The binder covers a surface of the SON protein made of several strands, a helix and a loop, where acidic side chains border a hydrophobic patch.

Target sequence: MYAKCREYLIDRLRASGIQMEPITSLKKLQLYRNSHVGAVLFDEETLERDGSRRVFKDTDGNPKTRTCLFKRNVVFDVVIGEFNAEKLDAIYQRFLEILGKGLYINGDFVYVEPSEAEWAEDEDSILAAKIAVKIRVTFSGGVYADTPRQSLKDKELDIDHGQK

Starting design, a helical minibinder of 87 residues: SKKEKEIEKLKKELLKKLDKLVEKFKDKKLEKLVEKFRKRPATAQMAFNIYFAAARAYREKGKTEEDKEMFKSAIKSIAKLMKKLLQ

The predicted pose of the binder on its target:
């Protein structure tokens, strides 16, 4: 989940007009010396125990029960930097336009949600960029266990009585 | 160690400046980040997040040259701390 979500954001940054390989660490970002920059920085992850279940058909048409063991939320900070507000806004606007609603990972649709966006503009910027925006982006997915589901429940010998 | 002592010194200096920004701008997100920063070991990611929160608070509520100098002083301290943390 982590690596695919990070790559998702990297691909969107490049498609929105970032012309360099987006930076993925603060150490590299601190050393970067061009006003034009894209970065995808891991911030945090939360896990919540769950237990919800759903029935679905796998790619072969076989019925399965999917148990959500944990809700998994992964948060990145996306940084876009430029040398003026007009250029920054153009990339930022395009990024939001193409960000989409999420991605499929192992048959699970992982939702993407941008939230806070914070702008920084100052001659003493920590970044080389003259102006920058940081966007908080959350991916919402899960950790699952899939079990076979037969057409009749009388063949289930395990203790999975909460299934529908 | 010498690095750990320098980080703690830089953290204390930064907190003094951040407390002034929180009092002046009364920004709730900046206040929460500063309290989290006060209670936990310093990390570069936390300092980076504080930089953007302070920049937003200044952009929204900064009015005077004094406000600008307070902000500039804080970001210089953030930069020093981040540089030390990332060595």
């Amino acid at each position: 989940m982590y690596a695919k979500c990070r790559e998702y954001l990297i691909d969107r940054l490049r498609a929105s007009g970032i012309q360099m390989e987006p930076i993925t660490s603060l150490k590299k970002l601190q050393l970067y010396r061009n006003s034009h920059v894209g970065a995808v920085l891991f911030d945090e992850e939360t896990l919540e125990r769950d237990g919800s279940r759903r029935v679905f058909k796998d790619t072969d048409g076989n019925p399965k029960t999917r148990t959500c063991l944990f809700k998994r939320n992964v948060v990145f900070d996306v940084v876009i930097g430029e040398f003026n507000a007009e250029k920054l806004d153009a990339i930022y606007q395009r990024f939001l336009e193409i960000l989409g609603k999420g991605l499929y990972i192992n048959g699970d649709f992982v939702y993407v949600e941008p939230s806070e966006a914070e702008w920084a503009e100052d001659e003493d910027s920590i970044l080389a960029a003259k102006i920058a925006v940081k966007i908080r982006v959350t991916f919402s997915g899960g950790v699952y266990a899939d079990t076979p589901r037969q057409s009749l429940k009388d063949k289930e010998l395990d203790i999975d009585h909460g299934q529908k | 160690s010498k690095k750990e002592k320098e980080i703690e010194k830089l953290k204390k200096e930064l907190l003094k400046k951040l407390d002034k920004l929180v009092e002046k701008f009364k920004d709730k997100k900046l206040e929460k980040l500063v309290e989290k920063f006060r209670k936990r070991p310093a990390t570069a990611q936390m300092a980076f997040n504080i930089y953007f929160a302070a920049a937003r608070a200044y952009r929204e509520k900064g009015k005077t040259e004094e406000d600008k100098e307070m902000f500039k002083s804080a970001i210089k301290s953030i930069a020093k701390l981040m540089k030390k943390l990332l060595q």

All structures and binding outcomes here are computed predictions, not experimental measurements. Each trial makes replacements in the running best binder, initially the starting design.

## Trial 1: A44F

Q: A44, on binder helix 3, only grazes target L26. Would A44F make a stronger or a weaker candidate?

A: Far weaker, by prediction. No reliable bound arrangement emerges, so contacts cannot explain the loss. There may be no room for a ring here.

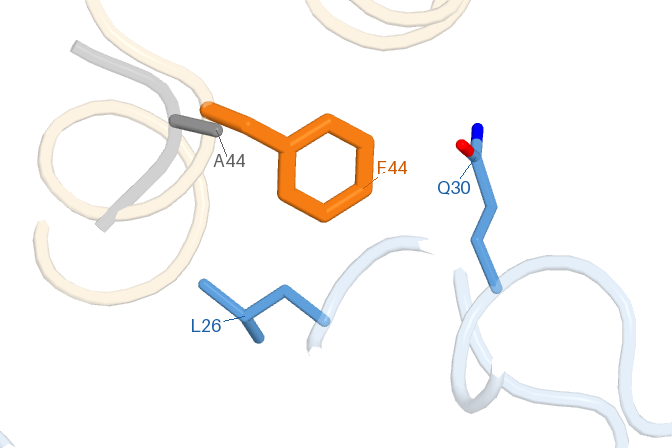
A44F near target L26 and Q30, with the old side chain gray, the new one orange and target residues blue. Each close-up shows one of several predicted models, with close polar atoms joined by dashes; the text follows the consensus of the predictions, so the two can differ.

## Trial 2: K29H+F52N+A53Y+F71K

Q: Binder K29 pairs with target E116 and E118, and F52 sits among target E118, A120, L127, A132, V133 and K134. Binder A53 brushes target E118, and F71 meets target D122. Would this variant bind less well?

A: Yes, far less well in the prediction, with no dependable placement. Polar asparagine probably cannot fill the ring's largely hydrophobic site, though any of the replacements could contribute.

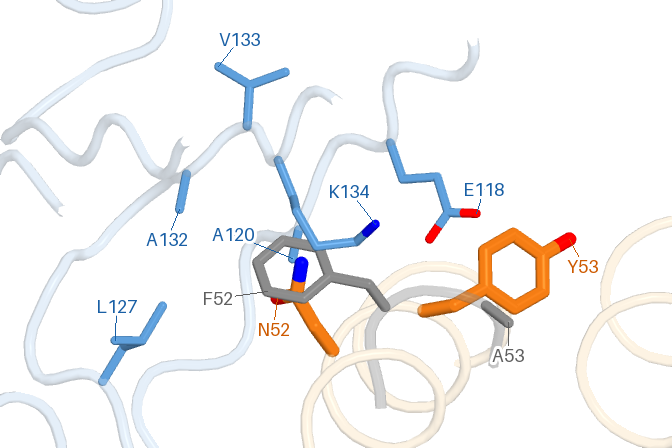
F52N+A53Y beside target E118, A120, L127 and K134.

## Trial 3: K36R

Q: K36, on binder helix 2, has no lasting target contact. In what direction, if any, would K36R move binding?

A: Predicted binding stays about level, and the replacement is not kept. Arginine forms a salt bridge with target E44, perhaps too exposed to water to add much.

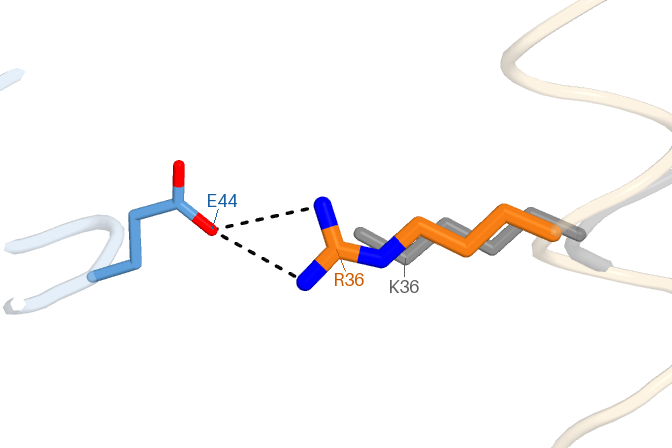
K36R beside target E44.

## Trial 4: Q45N+F52L+A55M+F71H

Q: Binder Q45 touches target L26 and hydrogen-bonds to D77, while F52 lies across the target's strands. Binder A55 and F71 meet target A120 and D122, respectively. Does this variant retain, exceed or fall short of the running best's binding?

A: It is predicted to fall far short. Binder N45 bonds to the backbone of target F42 instead, L52 keeps only target K134, M55 meets target D122, and H71 disengages. Poorer filling at position 52 is one plausible cause.

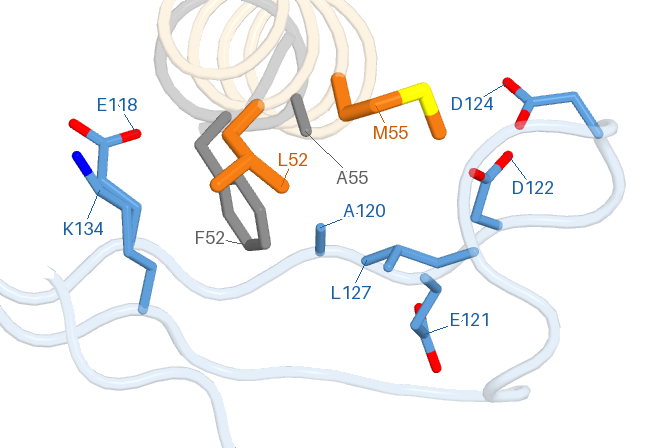
F52L+A55M near target E118, A120, D122 and K134.

## Trial 5: K36R+A53S+I75V+A79G

Q: Binder K36 has no stable partner, while A53, I75 and A79 graze target E118, D124 and I126, respectively. Is this set favourable for binding?

A: Yes, it is predicted to be, and it becomes the running best. The new residues touch the target only lightly. Binder F48 gains target I126, while binder K29 loses its salt bridges. Smaller residues on helix 4 may let the binder settle closer, but no single replacement can be credited.

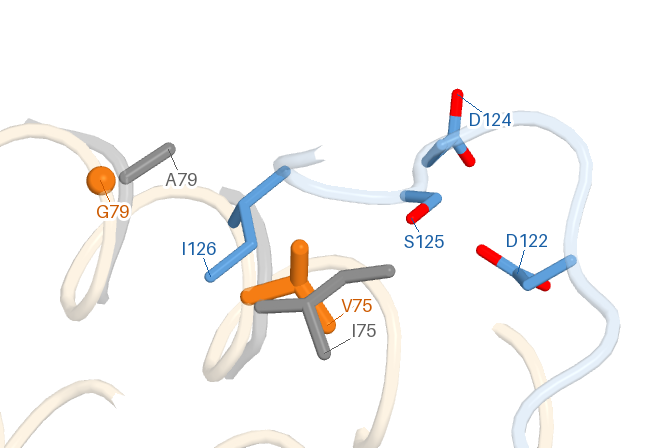
I75V+A79G near target D124, S125 and I126.

## Trial 6: F52W+A55M+F71R+L86N

Q: Binder F52 occupies the hydrophobic patch, and A55, F71 and L86 rest against target A120, D122 and L26, respectively. Does this variant bind better?

A: No, computed binding is far worse. Yet binder W52 adds target V79 and W119, M55 keeps target A120, R71 pairs with target D124, and N86 hydrogen-bonds to target Q30. These contacts do not explain the loss, though the extra bulk may strain the fit.

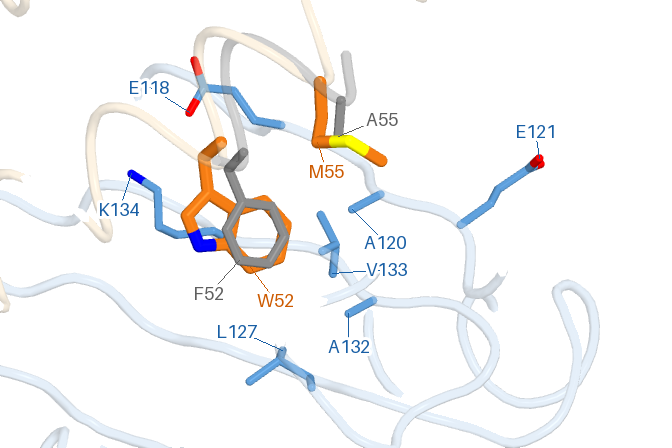
F52W+A55M beside target E118, A120, L127 and K134.

## Trial 7: K84A

Q: K84, on binder helix 4, makes no persistent target contact. Would K84A give a stronger or a weaker candidate?

A: Neither; it is predicted to be about equivalent and is not kept. Alanine finds no partner either, suggesting that this position lies outside the interface.

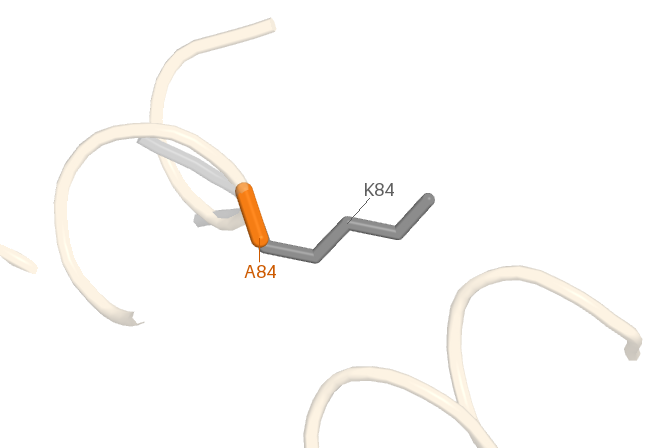
K84A, with no target residue close enough to draw.

## Trial 8: Q45S+Y51R+K72E+L86M

Q: Binder Q45 hydrogen-bonds to target D77, and Y51 lies against target A120, S125 and I126, bonding to S125. Binder K72 pairs with target D124, and L86 touches target L26. Would this variant bind less well?

A: Yes, much less well, as modelled. Binder S45 bonds to target D43 and M86 adds target K27 and Q30, but R51 keeps only target S125 and E72 loses the salt bridge. Lost aromatic packing and an acid near an acidic loop may both hurt.

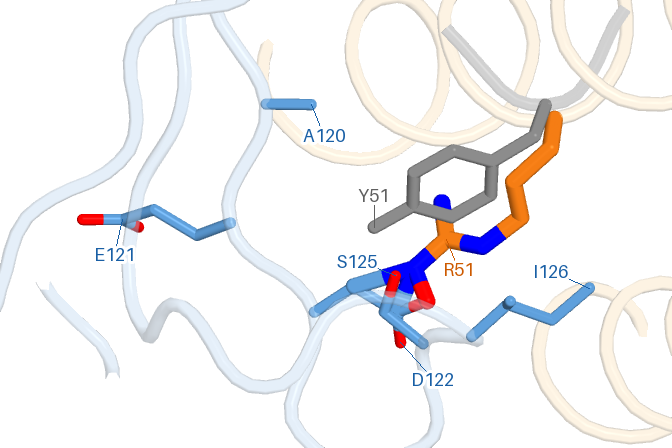
Y51R near target A120, S125 and I126.

## Trial 9: N49T+Y51A+F52A+K72R

Q: Binder N49 brushes target D43, D77 and K134. Binder Y51 and F52 cover the loop and strands, and K72 pairs with target D124. Which way would these replacements move binding?

A: Sharply downward in the prediction, leaving no trustworthy complex. Removing both rings probably strips away much of the buried hydrophobic surface.

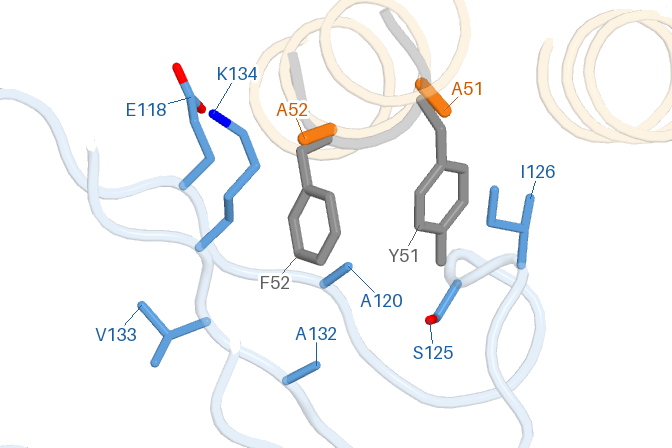
Y51A+F52A near target A120, I126, A132 and K134.

## Trial 10: R36K+Q45F+R59W+K83L

Q: Binder R36 and K83 skim target E44 and Q30, respectively. Binder Q45 touches target L26 and D43 and bonds to D77, while R59 leans on target W119. Does this variant retain, exceed or fall short of the running best's binding?

A: Its computed binding falls far short. Binder F45 meets target L26 and L41, W59 keeps target W119, and K36 and L83 make little or no contact. Binder F48 loses target I126. A ring cannot replace glutamine's hydrogen bond, which may be part of the cost.

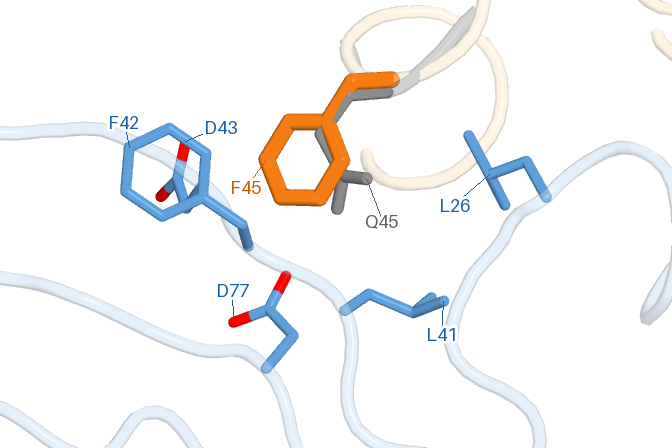
Q45F among target L26, L41, D43 and D77.

## Trial 11: Y51I+R59L+V75F+G79Q

Q: Binder Y51 lines the target's loop, and R59 contacts target W119. Binder V75 grazes target D124 and I126, and G79 grazes target Q30. Are these replacements favourable?

A: No, they are predicted to be highly unfavourable. Binder I51 scarcely reaches target I126, L59 shifts to target A120 and E121, F75 meets target D124 and S125, and Q79 has no partner. Binder F52 loses target L127 and A55 loses target A120, suggesting that helix 3 sits less snugly.

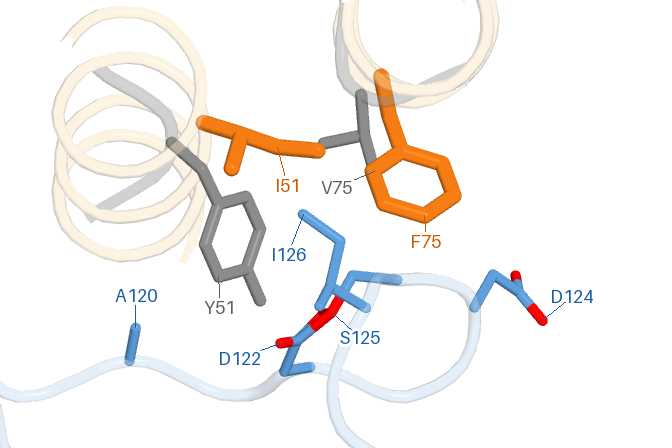
Y51I+V75F beside target A120, D124, S125 and I126.

## Trial 12: F71Y

Q: F71, on binder helix 4, rests against target D122. Does the binder bind better with F71Y?

A: Yes, predicted binding improves, and this becomes the running best. The tyrosine itself holds no lasting target contact. Binder Y51 trades target A120 for L127, F52 gains target W119, and R59 gains target E121. The benefit seems indirect, perhaps a reseating of helix 3.

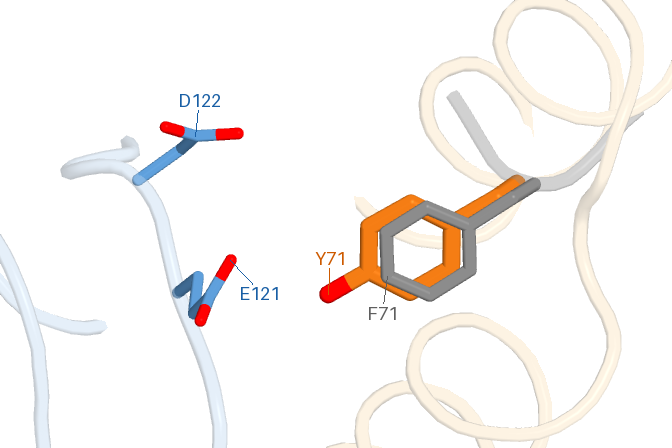
F71Y near target E121 and D122.

## Trial 13: K24R+A47L+Y51H+S53A

Q: Binder K24 and A47 lack stable target contacts, and S53 brushes target E118. Binder Y51 hydrogen-bonds to target D124 and lies against I126 and L127. Would this variant be a stronger or a weaker candidate?

A: Much weaker, by prediction. Binder H51 keeps only target I126, and the other new residues gain nothing. Binder R36 loses its salt bridge to target E44, and N49 its bond to target D43. Histidine may be too short and polar to stand in for tyrosine, though its effect is not isolated.

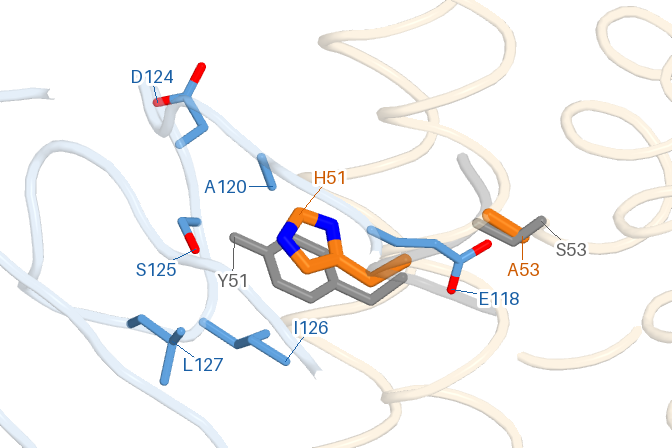
Y51H+S53A near target E118, D124, I126 and L127.

## Trial 14: F52D

Q: Binder F52 nestles among target E118, W119, A120, L127, A132, V133 and K134. Would the F52D variant bind less well?

A: Yes, far less well, as computed, and no convincing bound structure is found. Aspartate removes the ring and brings a negative charge toward hydrophobic residues and target E118, probably a double penalty.

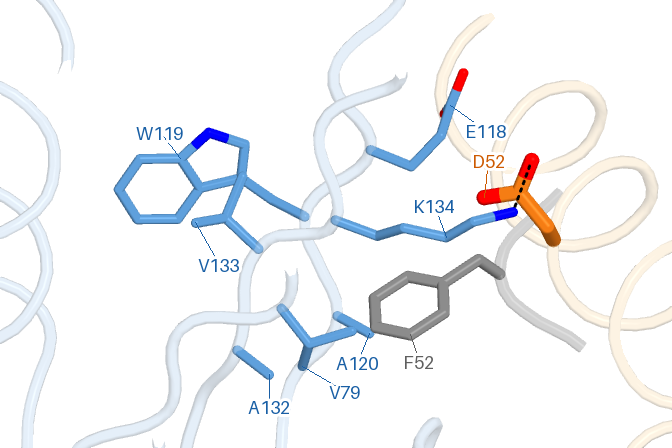
F52D among target V79, E118, W119, A120 and K134.

## Trial 15: A55R

Q: A55, on binder helix 3, sits against target A120. In what direction would A55R move binding?

A: Steeply downward in the prediction. Arginine touches target W119, A120 and E121 and bonds to the W119 backbone. However, binder F48, N49 and Y51 lose contacts with target L29, D43 and L127, respectively. The long side chain probably wedges the helix away.

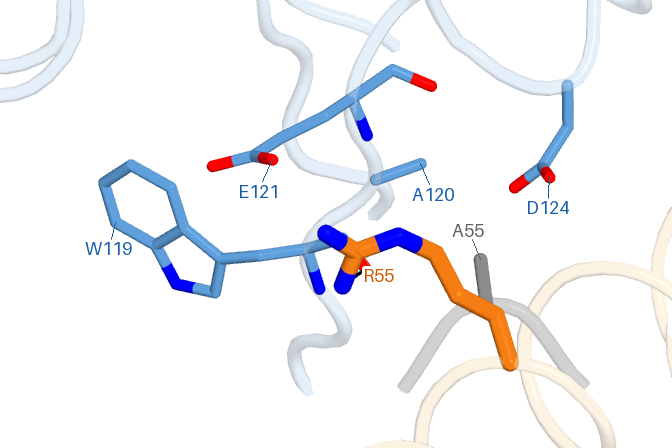
A55R beside target W119, A120 and E121.

## Trial 16: F48L

Q: Binder F48 spans target L26, L29, L41, V79, I126, L127 and K134. Does F48L retain, exceed or fall short of the running best's binding?

A: It is predicted to fall far short. Leucine keeps only target L26, while binder Y51 shifts along the loop and N49 loses its bond to target D43. Hydrophobicity alone seems insufficient without the ring's reach and breadth.

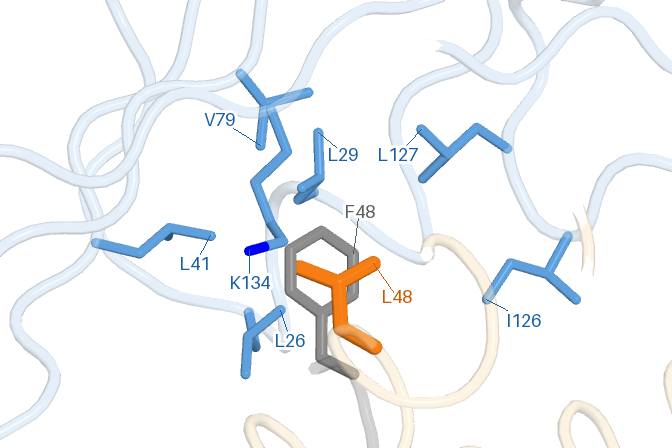
F48L among target L26, L29, L41, V79 and L127.

## What the target wants

The overall best design comes from trial 12 and carries K36R+A53S+F71Y+I75V+A79G. It is predicted to bind far better than the start, with a confidently modelled interface.

Final sequence: SKKEKEIEKLKKELLKKLDKLVEKFKDKKLEKLVERFRKRPATAQMAFNIYFSAARAYREKGKTEEDKEMYKSAVKSIGKLMKKLLQ

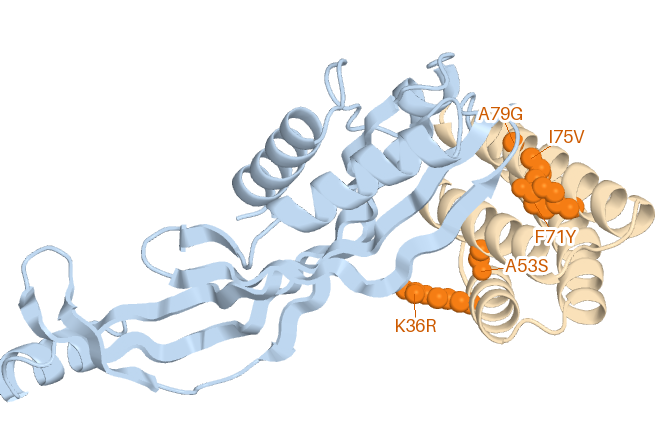
The final complex, with the target pale blue, the binder pale orange and side chains that differ from the start as orange spheres.

The predictions favor an aromatic core on binder helix 3: F48 and F52 on the hydrophobic patch, Y51 along the loop, and a small A55 opposite target A120. Single replacements support positions 48, 52 and 55, whereas the case for Y51 rests on combinations.

Around that core, they favor polar partners for the acidic rim. Binder Q45 and N49 hydrogen-bond to target D77 and D43, while binder R36, R56 and R59 pair with target E44, E118 and E121. On helix 4, the favored design has Y71 and small residues at 75 and 79, with I78 and M82 covering target I126 and L86 covering target L26.

The predictions argue against shrinking or charging the core rings, putting a long side chain at position 55, or adding rim contacts at the expense of the central fit.